# Substitutions in a nanobody against a PINc protein

The target is the nucleotide binding protein PINc from Cyanobacteriota.

Target sequence: MRVVIDVNVWVSGLLWGGLPGQILSLARNKRITSYISAELLLELKTTLQRDKFRQRLQERNYSVDSLLAIVQAISEIVQISEIAIPALRDPADAKIMATAITAHAECLITGDQDLLILQEFQGFSILTPTQMLDNYFPS

Starting nanobody, numbered sequentially along the chain: QVQLVESGGGLVQPGRSLRLSCAASGYRGGFILMAWYRQAPGKQRELVASIPIDLLTTYADSVKGRFTISRDNGKNTVYLQMNSLKPEDTAVYYCNVDDDGYWGQGTQVTVSS

In silico complex, binder last:
């Protein structure tokens, strides 16, 4: 199963686990295939460097570079080009949509309401972590 | 519901070894965050070691070179190999997954002559 994981889902899973963490564990164990672009990886780096995460990184004795190395090790890198998506309310979301299109993803996993409202785009579903697990990995 | 079962604690002499185990269940996709904490009497719970994924391990400075954390993702199990034990390692050791509230009941490790 080919997926793209939103930056905030990566952050939540890497730092706190939970449902986001279960998705990252599926990718680590090769039960799903995670795709990431250099653009998303840079956004993840910038996000992890924000002051609000500093204490959590210290508590876990993590470095940002070590977490990025994990993401790269369990993901396939794709190269994207700019695309225009008129349906997007936030043009900054174009990067993750372009990543999902380029990767031929089946699912984009996000908590972003601006993306979730689309429900589906060009053959991929847009789901929360909960929805993805309920649909594809029921308990 | 998430369940955590720690085992492997005991009373040992200084310089000996113990291996702690924690089996986790109740998650569909498994766990990304697995760690060991310890709490000595009158002290706050402190991180001993973490293994957020097989590719990264972290250790408290006081245990580096003596303790080794590992995991078996097929069994959702995390291990702590504790070598060269010292009296200051005496504590209740807790398994943790998903730092937001899933803790085991703990296993006592006592190091004394």
């Amino acid at each position: 199963m080919r997926v793209v994981i939103d930056v905030n889902v990566w952050v939540s899973g890497l730092l706190w686990g939970g449902l986001p963490g279960q998705i990252l564990s599926l990718a680590r164990n090769k039960r799903i295939t995670s795709y990431i672009s250099a653009e998303l990886l840079l956004e993840l780096k910038t996000t992890l460097q924000r002051d609000k995460f500093r204490q959590r990184l210290q508590e876990r004795n993590y470095s940002v570079d070590s977490l990025l190395a994990i993401v790269q090790a369990i993901s396939e890198i794709v190269q994207i080009s700019e695309i225009a998506i008129p349906a997007l309310r936030d043009p900054a979301d174009a990067k993750i949509m372009a990543t999902a299109i380029t990767a031929h993803a089946e699912c984009l996993i996000t908590g972003d309401q601006d993306l979730l409202i689309l429900q589906e785009f060009q053959g991929f579903s847009i789901l929360t972590p909960t929805q993805m697990l309920d649909n594809y990995f029921p308990s | 519901q998430v369940q955590l079962v720690e085992s492997g604690g005991g009373l040992v002499q200084p310089g000996r070894s113990l291996r702690l185990s924690c089996a986790a269940s109740g998650y569909r996709g498994g766990f990304i965050l697995m760690a060991w904490y310890r709490q000595a009497p009158g002290k706050q719970r402190e991180l001993v070691a973490s293994i957020p994924i097989d590719l990264l391990t972290t250790y408290a400075d006081s245990v580096k070179g003596r303790f080794t954390i590992s995991r078996d993702n097929g069994k959702n199990t995390v291990y702590l190999q504790m070598n060269s034990l010292k009296p200051e390692d005496t504590a209740v050791y807790y398994c943790n997954v998903d730092d937001d509230g899933y803790w085991g009941q703990g296993t006592q490790v006592t190091v004394s002559s």

Every structure described here, and every gain, loss or lack of change in binding, is a computed estimate rather than a measurement.

1. What does the first round, N to L at position 96 in the nanobody's CDR3, do to the starting design? Predicted binding is reduced. N96 hydrogen bonds to the target's R60, which a leucine side chain cannot do. The variant has no reliable modelled pose, but losing that polar partner for the arginine is a plausible cause.

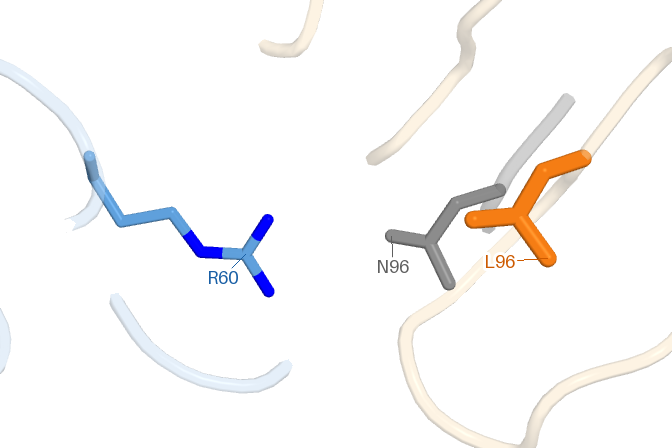
N to L at position 96 beside target R60, with the old side chain in gray, the new one in orange and target residues in blue. These views use one predicted model apiece and draw its polar contacts as dashes; a bond that most other predictions lack is treated as absent in the text.

2. How does S to R at position 50, in CDR2, fare? The calculation strongly disfavors it. The small serine only grazes the target's R60 and Y62. Arginine would bring bulk and a positive charge next to R60, so crowding or repulsion may be responsible, though the variant cannot be placed with confidence.

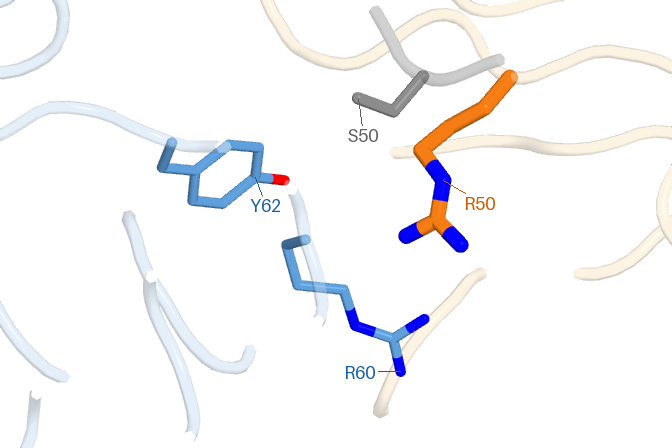
S to R at position 50, with target R60 and Y62.

3. What happens with Y to H at position 59, also in CDR2? Predicted binding is essentially unchanged, and the starting design remains the running best. Both residues hydrogen bond to the target's N61 through their own backbone. That contact does not need a particular side chain, which probably explains why the rings are interchangeable.

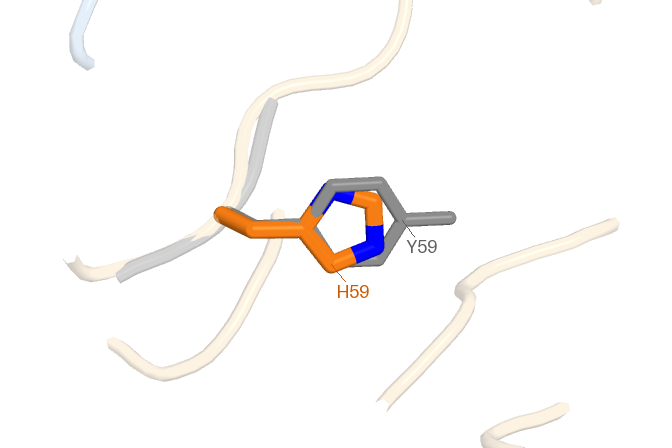
Y to H at position 59, with no target residue close enough to draw.

4. And D to Q at position 54, in the same loop? This substitution is disfavored by the calculation. D54 forms a salt bridge with the target's R28. Glutamine is still polar, but it is longer and uncharged. Its placement is uncertain, so the importance of the negative charge is an inference from the original contact.

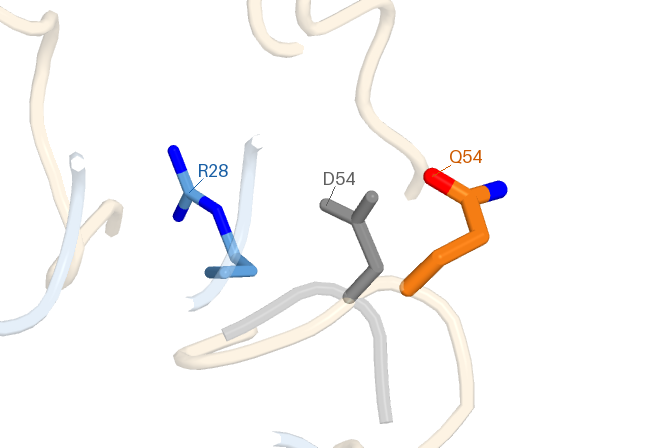
D to Q at position 54, with target R28.

5. What comes of G to A at position 29, in CDR1? Predicted binding stays about level, so the substitution is not kept. Alanine preserves the glycine's backbone hydrogen bonds to the target's Q22 and S25, and adds packing against Q22 and L26. There is evidently room for a methyl group, but it brings no clear benefit.

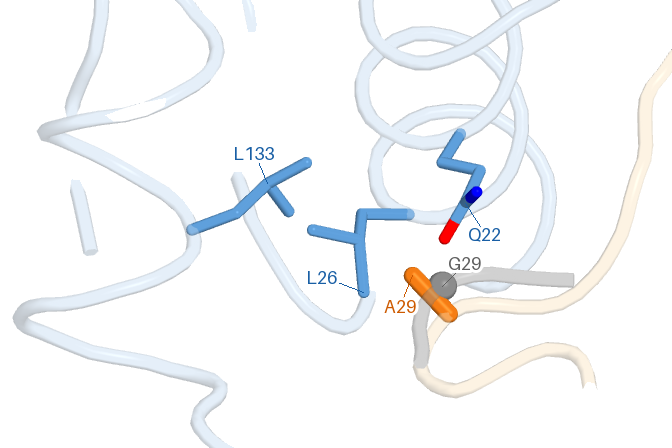
G to A at position 29, with target Q22, L26 and L133.

6. How does the design respond to L to M at position 33, in CDR1? Predicted binding is reduced. L33 rests against the target's L14, W16 and G17, a largely nonpolar patch. Methionine is also hydrophobic, but it is unbranched and more flexible. The modelling does not settle on a pose, and a poorer match in shape is one possible reason.

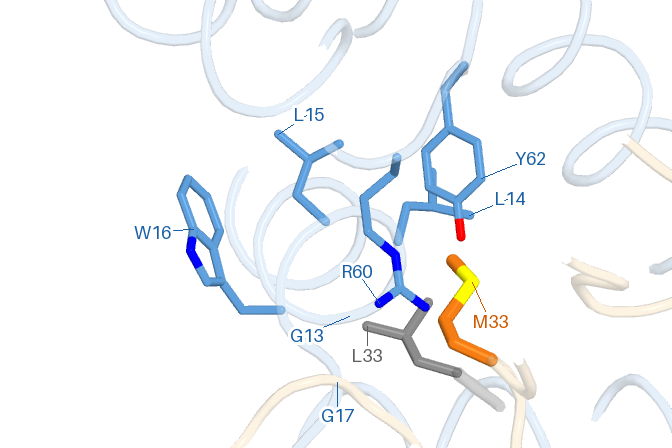
L to M at position 33, with target residues including L14, W16 and G17.

7. What about R to L at the nanobody's position 28, in CDR1? Predicted binding is sharply reduced. This arginine forms a salt bridge with the target's D134, lies against L133, P138 and S139, and hydrogen bonds through its backbone to Q22. No dependable pose emerges for leucine, which lacks the reach and polar tip that seem to suit the target's C-terminal stretch.

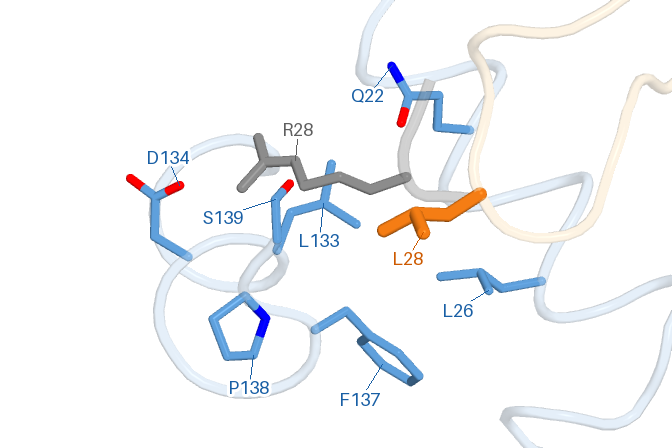
R to L at position 28, with target residues including Q22, L133, D134, P138 and S139.

8. Where does Y to M at position 27, in CDR1, leave the design? Predicted binding is much the same, and tyrosine stays. Methionine packs against the target's Q22 just as tyrosine does, suggesting that this contact needs neither an aromatic ring nor a hydroxyl.

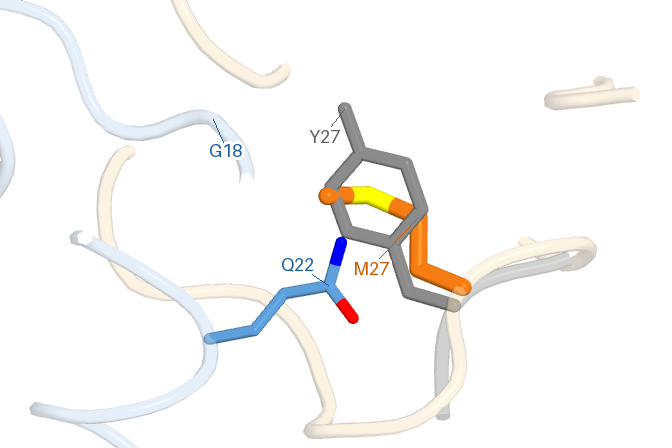
Y to M at position 27, with target G18 and Q22.

9. What does R to Y at the nanobody's position 28 do? It is heavily disfavored by the calculation. Tyrosine is large and can hydrogen bond, but it is rigid and cannot replace the salt bridge to the target's D134. Its pose is unresolved, as leucine's was. Together, the two rounds suggest a need for arginine's combination of length, flexibility and polar groups.

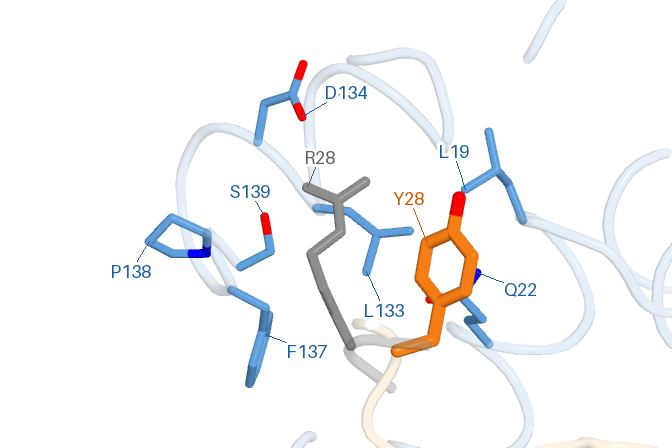
R to Y at position 28, laid onto the earlier design's pose, with target residues including Q22, D134, F137 and P138.

10. How does S to V at position 50, in CDR2, turn out? Predicted binding is greatly reduced, with no trustworthy pose to inspect. Valine is neutral, so charge repulsion cannot explain both this result and the arginine one. Serine's light contact with the target's R60 and Y62 says little, but both replacements are bigger and lack its hydroxyl, and either feature could matter.

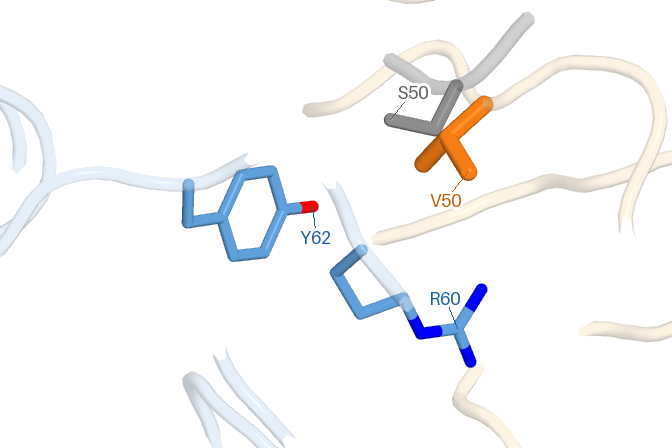
S to V at position 50, with target R60 and Y62.

11. What follows from L to A at position 33, in CDR1? The calculation disfavors it. Alanine removes most of the side chain that meets the target's L14, W16 and G17. That would probably leave the patch poorly covered, although the variant's position on the target is unclear.

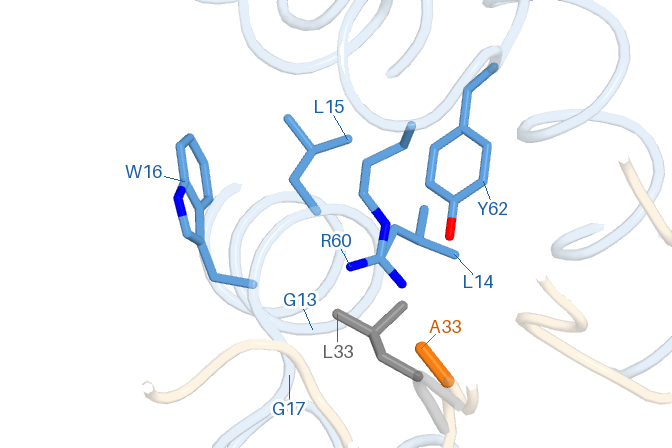
L to A at position 33, with target residues including L14, W16 and G17.

12. And L to G at the same position? Predicted binding is reduced here too, again without a convincing pose. Glycine offers no side chain to the target's L14 and W16, and it may loosen the loop. Since methionine and alanine also fall short, the site appears to prefer leucine's shape as well as its hydrophobic bulk.

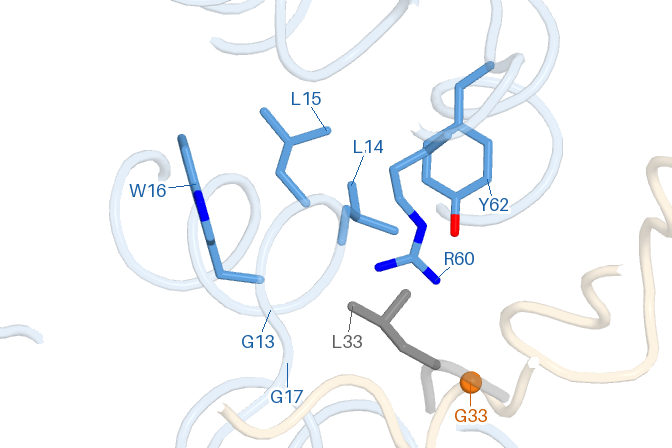
L to G at position 33, with target residues including L14, W16 and G17.

13. What is the effect of D to Y at position 99, in CDR3? It is disfavored by the calculation. D99 packs against the target's R56 and forms salt bridges with both R56 and R60. The tyrosine variant cannot be positioned reliably, but a bulky neutral ring is likely a poor substitute for a carboxylate shared by two arginines.

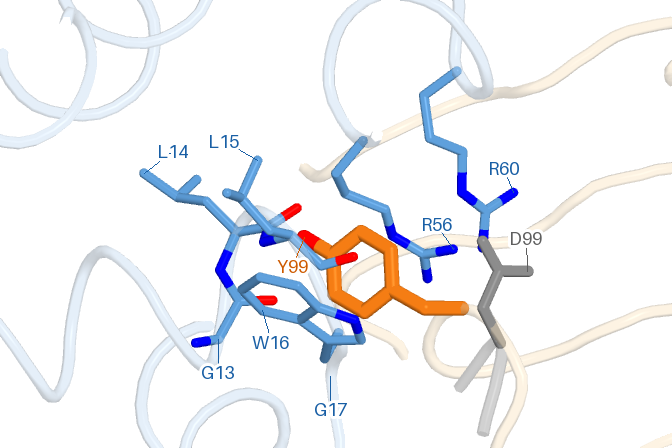
D to Y at position 99, laid onto the earlier design's pose, with target residues including R56 and R60.

14. How does G to F at position 29, in CDR1, fare? Predicted binding is greatly improved, and this design becomes the running best. Glycine offered only backbone hydrogen bonds to the target's Q22 and S25. Phenylalanine keeps the one to S25 and packs against Q22, L26, L133 and F137. Its ring seems to fill a mostly hydrophobic site whose far side alanine could not reach. Nearby, the nanobody's Y27 gains contact with target G18, its I32 meets target S25, and its R28 hydrogen bonds to the backbone of target F137.

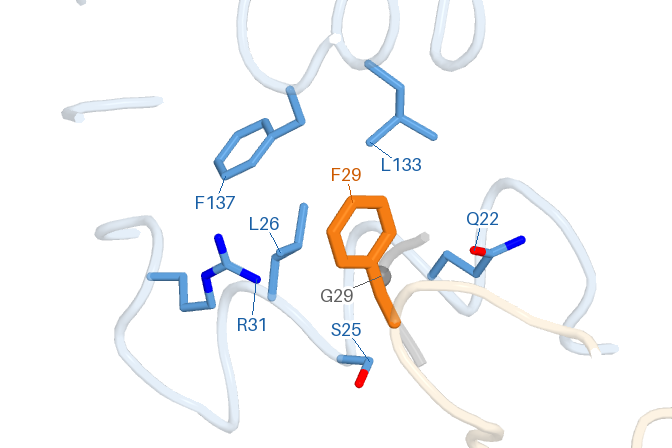
G to F at position 29, with target residues including Q22, L26, L133 and F137.

15. With F29 carried forward, what does P to R at position 52, in CDR2, do? Predicted binding is sharply reduced. The proline packs against the target's Y62, in a hydrophobic neighborhood that includes L67 and I70. The modelled arrangement with arginine is too uncertain to read, but a long, charged side chain probably suits those surroundings badly.

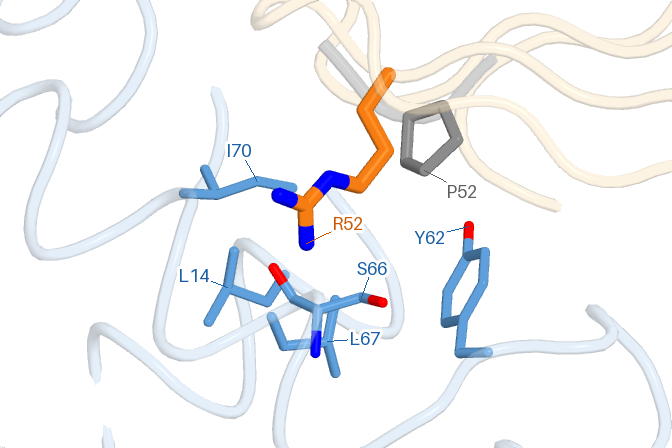
P to R at position 52, laid onto the earlier design's pose, with target residues including Y62, L67 and I70.

16. What happens with L to F at position 55, in CDR2? The calculation disfavors it relative to the running best. Leucine packs against the target's I70, whereas phenylalanine meets A73 instead. The nanobody's L33 and P52 gain contacts with target Y62 and I70, respectively. However, its I32 loses target G21, its I53 loses target I74, and its T58 no longer hydrogen bonds to the backbone of target R60. The nanobody's R71 also comes close to the like-charged target R28. The larger ring may shift the interface at a net cost.

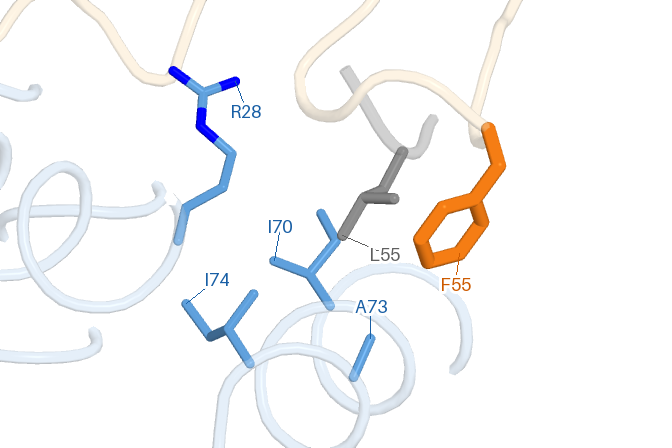
L to F at position 55, with target R28, I70, A73 and I74.

17. What comes of P to L at position 52, in CDR2? Predicted binding is improved, and the substitution joins F29 in the running best. Leucine keeps proline's contact with the target's Y62 and also reaches I70, while the nanobody's L56 and T58 gain packing against Y62. In exchange, its I53 loses target I70 and I74, and its S50 gives up a hydrogen bond that the previous running best made to the backbone of target R60. Given the arginine result, extra reach here seems to help when it is nonpolar.

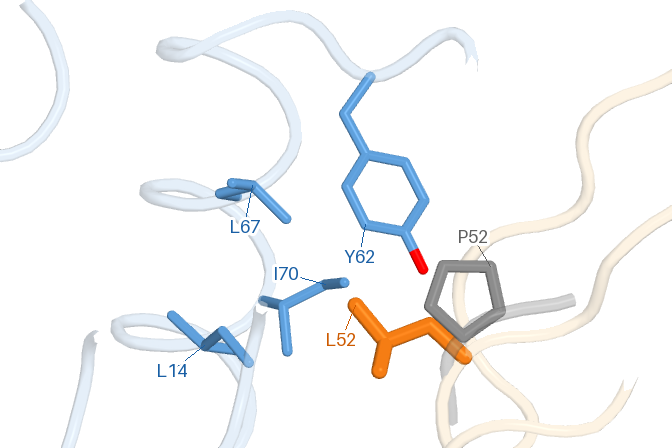
P to L at position 52, with target L14, Y62, L67 and I70.

The best design overall carries G to F at position 29 and P to L at position 52. Its predicted binding is greatly improved over the start, with moderate confidence in the modelled interface.

Final sequence: QVQLVESGGGLVQPGRSLRLSCAASGYRFGFILMAWYRQAPGKQRELVASILIDLLTTYADSVKGRFTISRDNGKNTVYLQMNSLKPEDTAVYYCNVDDDGYWGQGTQVTVSS

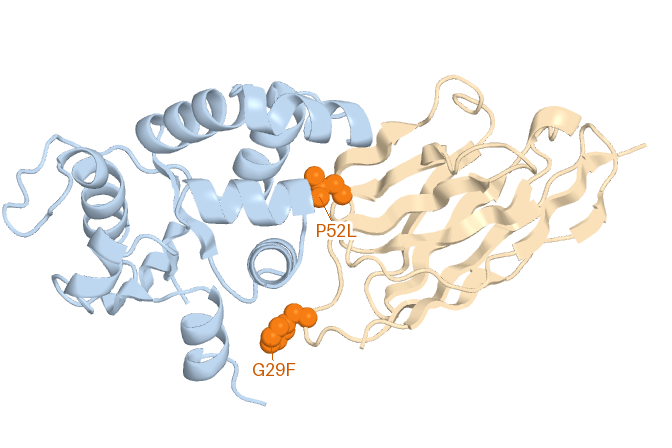
The whole final complex, with the target in pale blue, the nanobody in pale orange and the side chains that differ from the start as orange spheres.

The predictions favor nonpolar side chains of the right shape at three nanobody positions. Phenylalanine at 29 sits against the target's L26, L133 and F137. Leucine at 52 meets target Y62 and I70, supported by the nanobody's L55 and L56. Leucine at 33 covers target W16.

Around these, the predictions favor polar partners for the target's arginines: aspartate at 54 for target R28, aspartate at 99 for target R56 and R60, and asparagine at 96, which hydrogen bonds to R60 in the starting model. They also favor arginine at nanobody position 28. In the final model it hydrogen bonds to the backbone of target F137 and P138 and no longer pairs with D134, so its value may extend beyond charge.

Positions 27 and 59 each tolerate the one alternative tried. The calculations argue against enlarging serine 50, placing arginine at 52 or phenylalanine at 55, shortening or reshaping leucine 33, and swapping the charged residues at 28, 54 and 99 for neutral ones.